Mutating a minibinder against a bacterial dUTP diphosphatase

A tyrosine in a surface loop was the landmark of this site on dUTP diphosphatase from a Clostridiales bacterium. A lysine preceded it, and nearby strands offered a mix of hydrophobic and polar groups to a helical minibinder of 91 residues. All structures and binding outcomes here were computational estimates, and none was measured.

Target sequence: MRKFEVVKNEFLKYGVDPKDLKKPYRATKHAVCYDCFSPIDITIAPESTELVFINFKAYCNSDEGYILASTSGLGKKGIILANGIGIIESDYADNETNDGNIGFLLHNLNKTPYEVKAGDKIGQIFFFKFLTVDDDVESQTIRKGGFGSTDKK

Starting binder: GEEEERRKRADQLFVESQPKATALYKAAAEGVPAKELKKMARELFKVFREEKRLTEEDNPERAANLRNNEELAEELVEERAAEDAAEAAAQ

Structure prediction before any mutation:
């Protein structure tokens, strides 16, 4: 099953009413990606990075993940994802730290501030199925934390 | 618990800081005198410093970014002050 769901109230960022959130959606019939939107007005300082949460989590099957990608519109404005792309595993949803709240790590390449308005597109998501090598050894490690929690242990 | 309360307060301060930062950057772009920009920056820095204090242990990248944002705002005010001095000298 694949779906987007508002994070639990205790993990909701920015004090926004969840009814005002804009759910990720595909803009056209054949779109690959779900557009994602900022819940609030945010200013990204020159040559600086902000992690912007959308207040939605995504569920997918255990043989699937999803990618966080920037958009050409943002790229033309000098806004990139600081990590290039985000690769998110199915067990990010419902994690103990942030409930799987999807966040875009936006970096402003400009020497002037960049304004993100509430409802602006800040990135996009697509789902994928992944393959394993034939001699794969399944890890027994269970994810407990949120963003970056599996990095280098 | 105590960590959750810290995260909630840091989130509130993040939200509070955004209109202050926007107002500062817009005022600078509109040529507001450096004296007034400095006043605006001091109010923003109070929020940045408290948010930094609350996030430093749990999110050092966010705390570092807040330090950087404070430095950039200081540079903006100093640049406006230099422009104000040059404009006064030209009159």
């Amino acid at each position: 099953m694949r779906k987007f769901e508002v994070v639990k109230n205790e993990f909701l960022k920015y004090g926004v009413d969840p009814k005002d959130l804009k759910k990720p959606y595909r803009a056209t019939k054949h779109a690959v990606c779900y557009d994602c939107f900022s819940p609030i007005d945010i200013t990204i300082a020159p040559e600086s990075t902000e992690l912007v949460f959308i207040n939605f989590k995504a569920y997918c099957n255990s043989d699937e993940g999803y990618i966080l990608a920037s958009t050409s519109g943002l790229g033309k404005k000098g806004i990139i994802l600081a990590n290039g792309i985000g690769i998110i595993e199915s067990d990010y949803a419902d994690n103990e730290t942030n409930d799987g709240n999807i966040g875009f790590l936006l970096h402003n390449l400009n020497k002037t501030p960049y304004e993100v308005k509430a409802g602006d597109k800040i990135g996009q998501i697509f789902f994928f199925k992944f393959l394993t090598v034939d001699d794969d050894v399944e890890s027994q490690t269970i994810r407990k934390g949120g963003f970056g929690s599996t990095d280098k242990k | 618990g105590e960590e959750e309360e810290r995260r909630k307060r840091a989130d509130q301060l993040f939200v509070e800081s955004q209109p202050k930062a926007t107002a500062l950057y817009k005022a600078a772009a509109e040529g507001v005198p450096a004296k007034e920009l400095k006043k605006m920056a001091r109010e923003l820095f109070k929020v940045f410093r408290e948010e930094k204090r609350l996030t430093e242990e749990d999110n050092p990248e966010r705390a570092a970014n807040l330090r950087n944002n404070e430095e950039l705002a200081e540079e903006l005010v100093e640049e406006r002050a230099a422009e104000d001095a040059a404009e006064a000298a030209a009159q």

In the starting model, binder helix 1 ran from target Glu10, Lys13 and Tyr14 across Ile42 and Thr43 to Pro46, Pro113 and Glu115. Helix 3 made polar contacts with target Ser48, Thr49 and Glu50. Each mutant was compared with its parent, the best design at that point.

1. Within the binder, Phe14→His decreased the predicted affinity. The phenylalanine, on helix 1, had rested against target Tyr14 and Ile42, whereas the mutant could not be placed with confidence. A smaller, more polar ring probably suited that hydrophobic patch poorly.

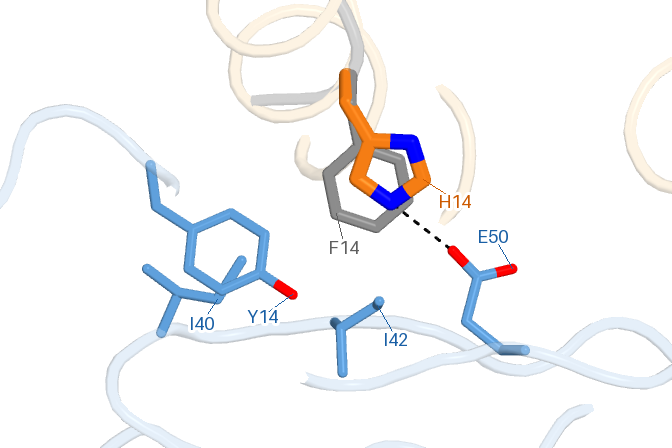
Phe14→His beside target Tyr14, Ile40 and Ile42, with the old side chain gray, the new one orange and target residues blue. Only one of the repeated predictions is pictured each time, with dashes for its possible hydrogen bonds; the description keeps to bonds found in a majority of the models.

2. Weaker binding was computed for Leu72→Glu. The leucine, on helix 3, had only grazed target Ala45, Pro46 and Ser48, yet the mutant had no reliable binding mode. Such light contacts explained little, though a carboxylate may have been unwelcome near target Glu47.

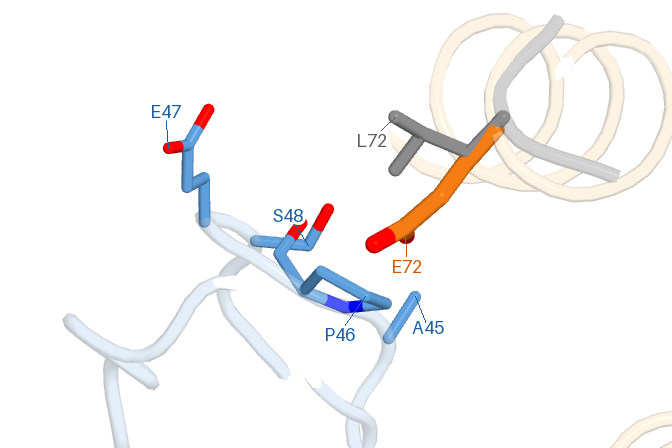
Leu72→Glu, overlaid on the parent's pose, with target Ala45, Pro46, Glu47 and Ser48.

3. Gln18→Phe destabilized the modelled complex. Midway along helix 1, the glutamine had lain against target Ile42 and hydrogen-bonded to the backbone of Thr43. A phenyl ring cannot make that bond, which may be why the mutant's placement became uncertain.

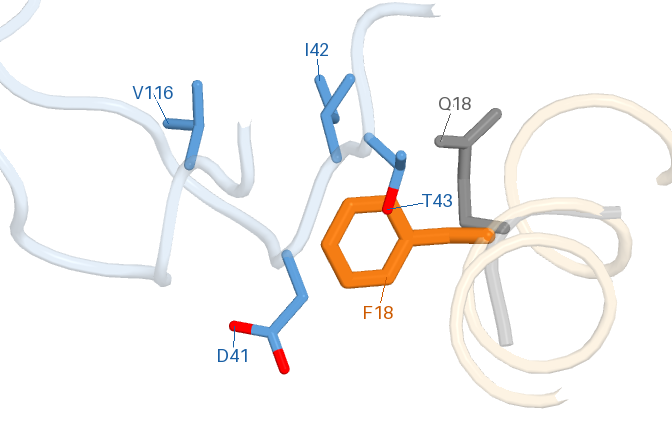
Gln18→Phe, overlaid on the parent's pose, with target Asp41, Ile42 and Thr43.

4. When Glu71→Arg was introduced, predicted binding improved. Neither side chain at this helix 3 position touched the target consistently, so the contacts gave no explanation. The charge reversal might have favored the approach to an acidic stretch of the target. This mutant became the parent.

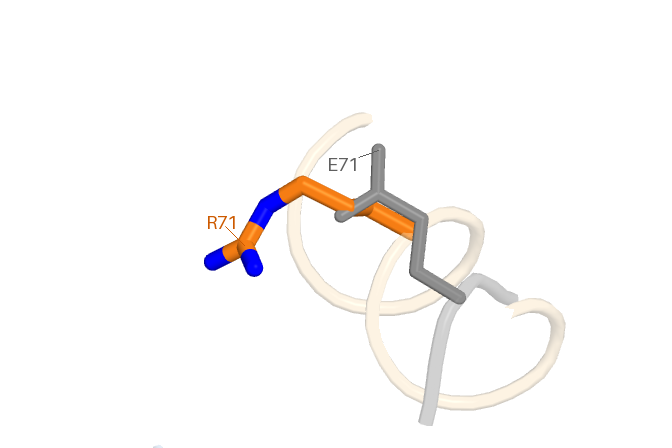
Glu71→Arg, with no target residue near enough to be drawn.

5. Relative to the new parent, Asp11→Glu reduced predicted binding. The aspartate, on helix 1, had packed against target Lys13 and Tyr14, forming a salt bridge with the lysine and a hydrogen bond to the tyrosine's backbone. Glutamate kept all but the salt bridge, suggesting that an extra methylene misplaced the charge. A close approach between binder Glu4 and target Glu10 also disappeared, evidently without compensating.

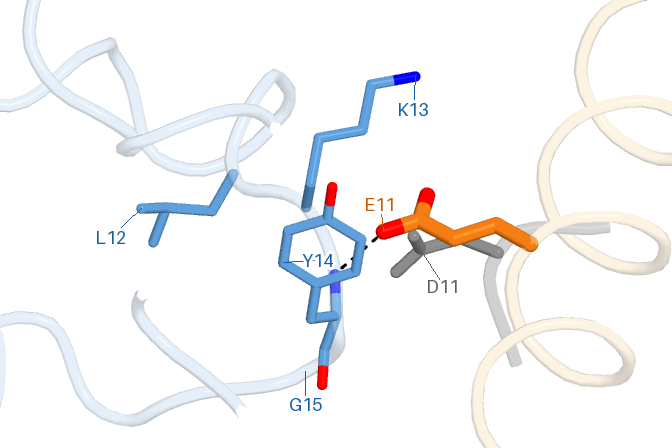
Asp11→Glu with the target loop from Leu12 to Gly15.

6. In the Lys26→Tyr mutant, the computed association was far weaker than in the parent. This helix 1 lysine had paired with target Glu115 in the starting design, but had no persistent partner in the parent. The mutant found no dependable pose. Losing a positive charge near Glu115 may have mattered, though the contacts did not account for so large an effect.

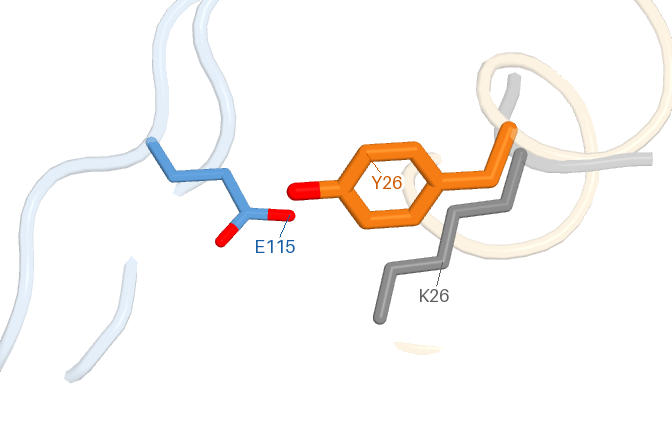
Lys26→Tyr, superimposed on the parent's pose, with target Glu115.

7. The Asp11→Gln mutation lowered the expected affinity. Glutamine still lay against target Lys13 and Tyr14, but made neither the salt bridge nor the backbone hydrogen bond. Packing alone seemed insufficient here, even though the like charges of binder Glu4 and target Glu10 were again no longer close.

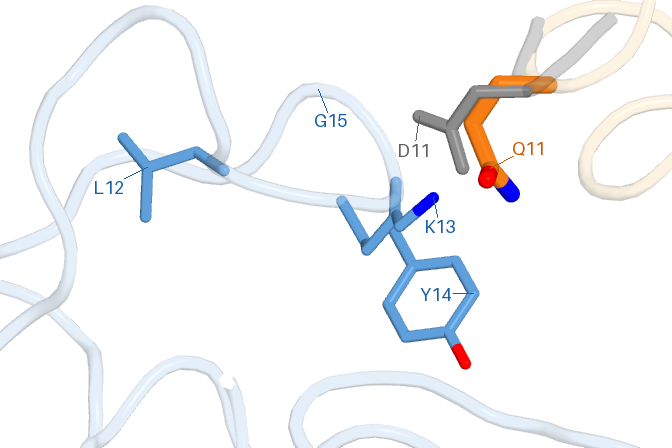
Asp11→Gln with target Leu12, Lys13, Tyr14 and Gly15.

8. For Phe14→Ile, the calculation gave much weaker binding. The ring's contacts with target Tyr14 and Ile42 gave way to an unreliable placement. Hydrophobicity by itself was apparently not enough, perhaps because a short, branched side chain could not span both residues.

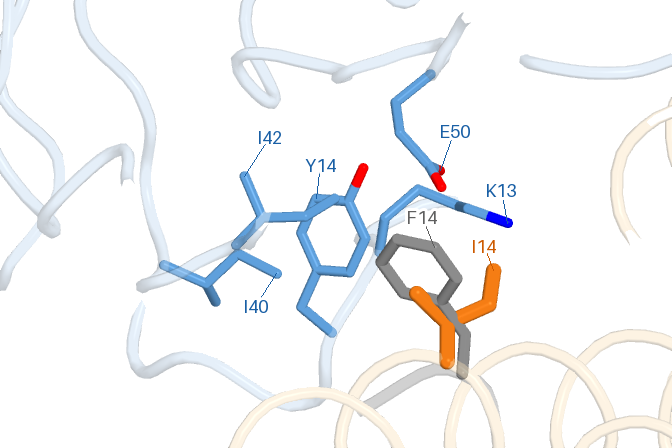
Phe14→Ile with target Tyr14, Ile40 and Ile42.

9. Glu4→Leu stabilized the predicted complex. Near the start of helix 1, the glutamate had sat close to another negative charge, target Glu10. Leucine packed against that residue instead, plausibly trading repulsion for contact with its aliphatic portion. The mutation was carried forward alongside Arg71.

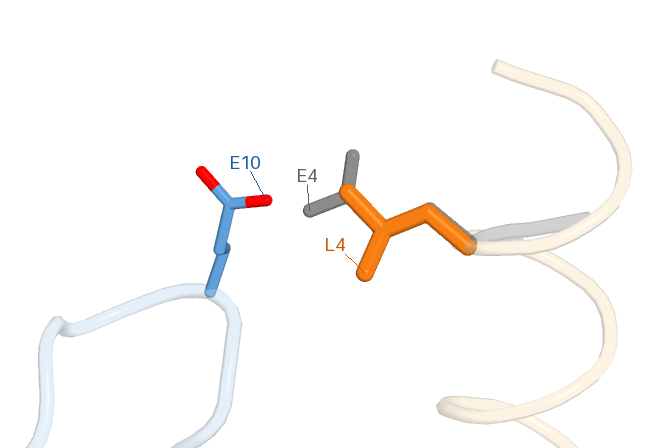
Glu4→Leu with target Glu10.

10. With Asp11→Tyr in the binder, modelled binding weakened sharply. In this parent the aspartate had touched target Lys13 and Tyr14 and bonded to the Tyr14 backbone. No convincing pose emerged for the mutant, whose bulky, neutral ring probably fitted badly against the loop.

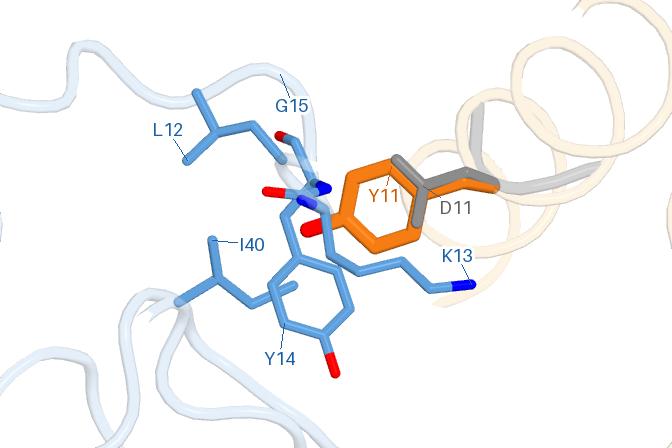
Asp11→Tyr, overlaid on the parent's pose, with target Lys13, Tyr14 and Ile40.

11. The predicted effect of Ala21→Leu was to improve binding. Alanine at this helix 1 position had made no lasting contact, whereas leucine reached target Thr43. It probably filled spare room beside the hydrogen bonds from binder Gln18 and Thr22. Leu21 joined Leu4 and Arg71 in the parent.

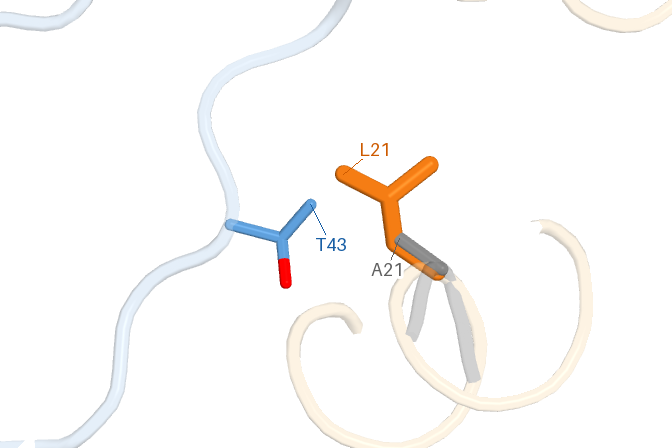
Ala21→Leu with target Thr43.

12. The Phe14→Trp mutant was predicted to hold the target less tightly than its parent. Phenylalanine by now touched target Ile40 as well as Tyr14 and Ile42, and tryptophan met the same residues. The partners alone therefore did not explain the loss, although the larger indole may have fitted less comfortably.

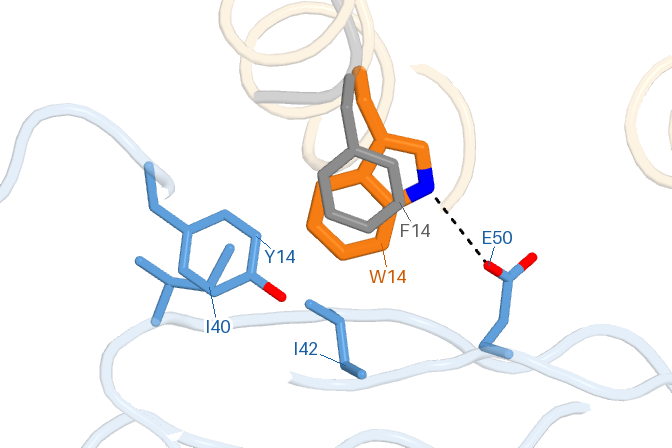
Phe14→Trp with target Tyr14, Ile40, Ile42 and Glu50.

13. Arg7→Glu left the computed affinity about the same. On helix 1, the arginine's hydrogen bond to the backbone of target Thr97 was exchanged for a salt bridge to Lys13, and binder Leu4 gained contact with target Phe11. However, binder Asp11 lost its own bridge to Lys13, while binder Arg62 lost its bridge to target Glu50 and came near the like-charged Lys13. Gains and losses seemed to cancel, and the parent was retained.

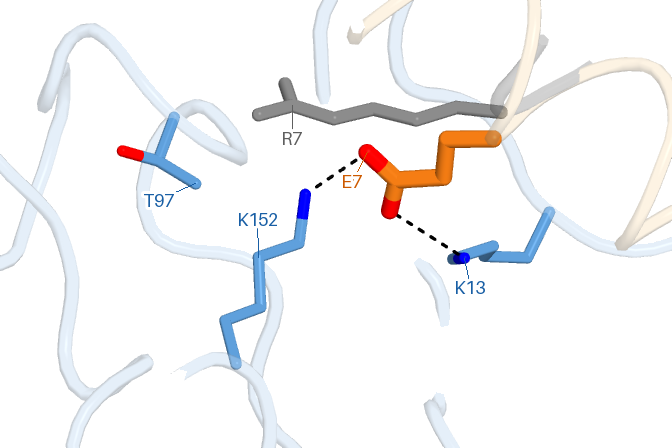
Arg7→Glu with target Lys13, Thr97 and Lys152.

14. Essentially unaltered binding was computed for Leu4→Phe. Both side chains leaned on target Glu10, and the ring found no additional partner. The position appeared to accept either hydrophobic shape, and leucine stayed.

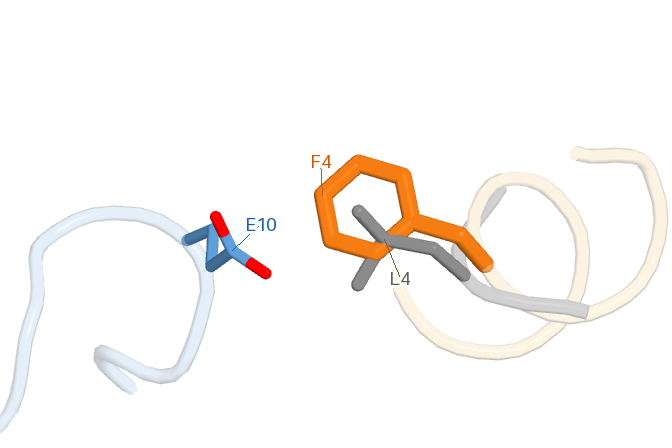
Leu4→Phe with target Glu10.

15. Asp11→Asn greatly destabilized the modelled complex. Asparagine kept the contact with target Lys13 and the bond to the Tyr14 backbone, but lost the salt bridge and the packing against Tyr14. Binder Lys8 also stopped resting on target Glu10. Since the amide is nearly the size of aspartate, this pointed to a need for charge as well as length.

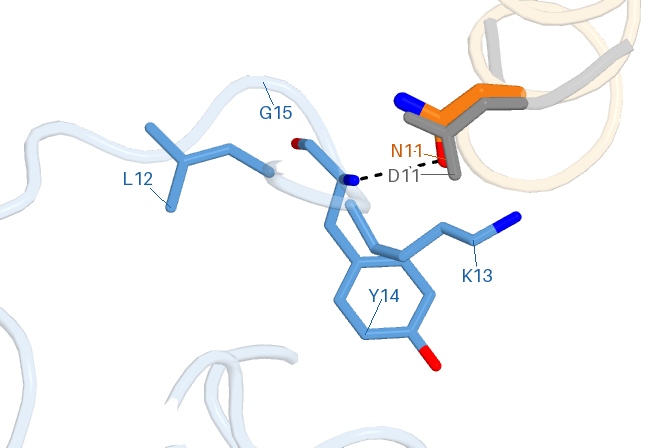
Asp11→Asn with the target loop from Leu12 to Gly15.

16. Once Gln18→Leu was introduced, predicted binding fell steeply. Leucine preserved the contact with target Ile42 but could not bond to the Thr43 backbone. On helix 3, the hydrogen bond to target Ser48 passed from binder Asn68 to Asn69. Together with the phenylalanine mutant, this suggested that position 18 depended on its amide.

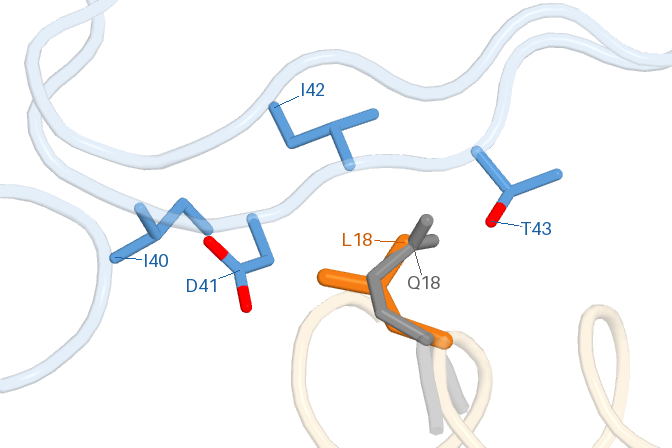
Gln18→Leu with target Ile40, Asp41, Ile42 and Thr43.

17. Compared with the parent, Pro60→Leu reduced the expected binding. Neither residue at this helix 3 position kept a contact with the target, so any cause was probably indirect.

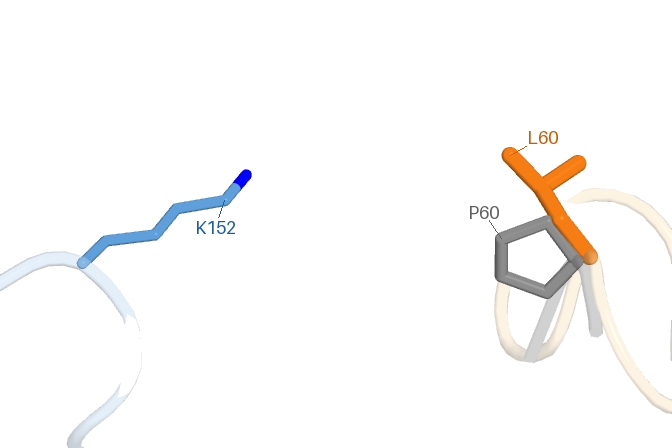
Pro60→Leu with target Lys152.

18. In the Pro60→Ala mutant, the predicted interaction was far weaker than in the parent. Although the proline had no regular target partner, the mutant could not be positioned reliably. With both a larger and a smaller replacement faring worse, proline's constrained backbone may have helped to set up helix 3, but the contacts could not establish that.

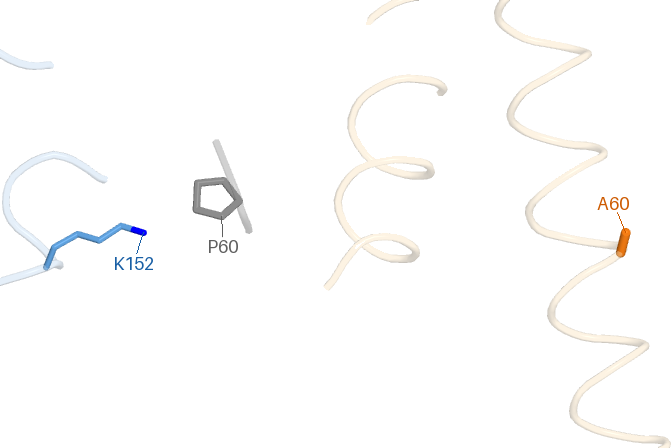
Pro60→Ala, superimposed on the parent's pose, with target Lys152.

The best design overall carried Glu4→Leu + Ala21→Leu + Glu71→Arg. It was predicted to bind far better than the starting binder, and its interface was modelled with confidence.

Final binder: GEELERRKRADQLFVESQPKLTALYKAAAEGVPAKELKKMARELFKVFREEKRLTEEDNPERAANLRNNERLAEELVEERAAEDAAEAAAQ

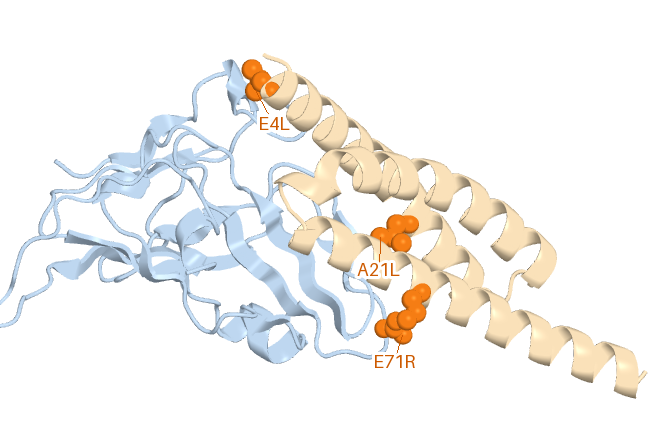
The whole final complex, with the target pale blue, the binder pale orange and the mutated side chains Leu4, Leu21 and Arg71 as orange spheres.

For this target, the predictions favored a helix presenting three closely specified side chains. Binder position 11 wanted a short carboxylate for target Lys13 and the Tyr14 backbone. Position 14 wanted a phenyl ring against target Tyr14, Ile40 and Ile42, and position 18 an amide that reached the Thr43 backbone. Around these, the models preferred a hydrophobic residue at position 4 beside target Glu10, and leucine over alanine at position 21 against Thr43. Binder Val15, Thr22 and Tyr25 extended that face, while Arg62, Asn65 and Asn68 gave target Ser48 to Glu50 their polar partners, though these positions were not varied.

The predictions argued against acidic residues at binder positions 4 and 72, against changing the length or charge of Asp11 or the ring of Phe14, and against trading the hydrogen bond of Gln18 for hydrophobic bulk. They also favored Arg71, Lys26 and Pro60 over the alternatives tried, although none of them consistently touched the target in the final model.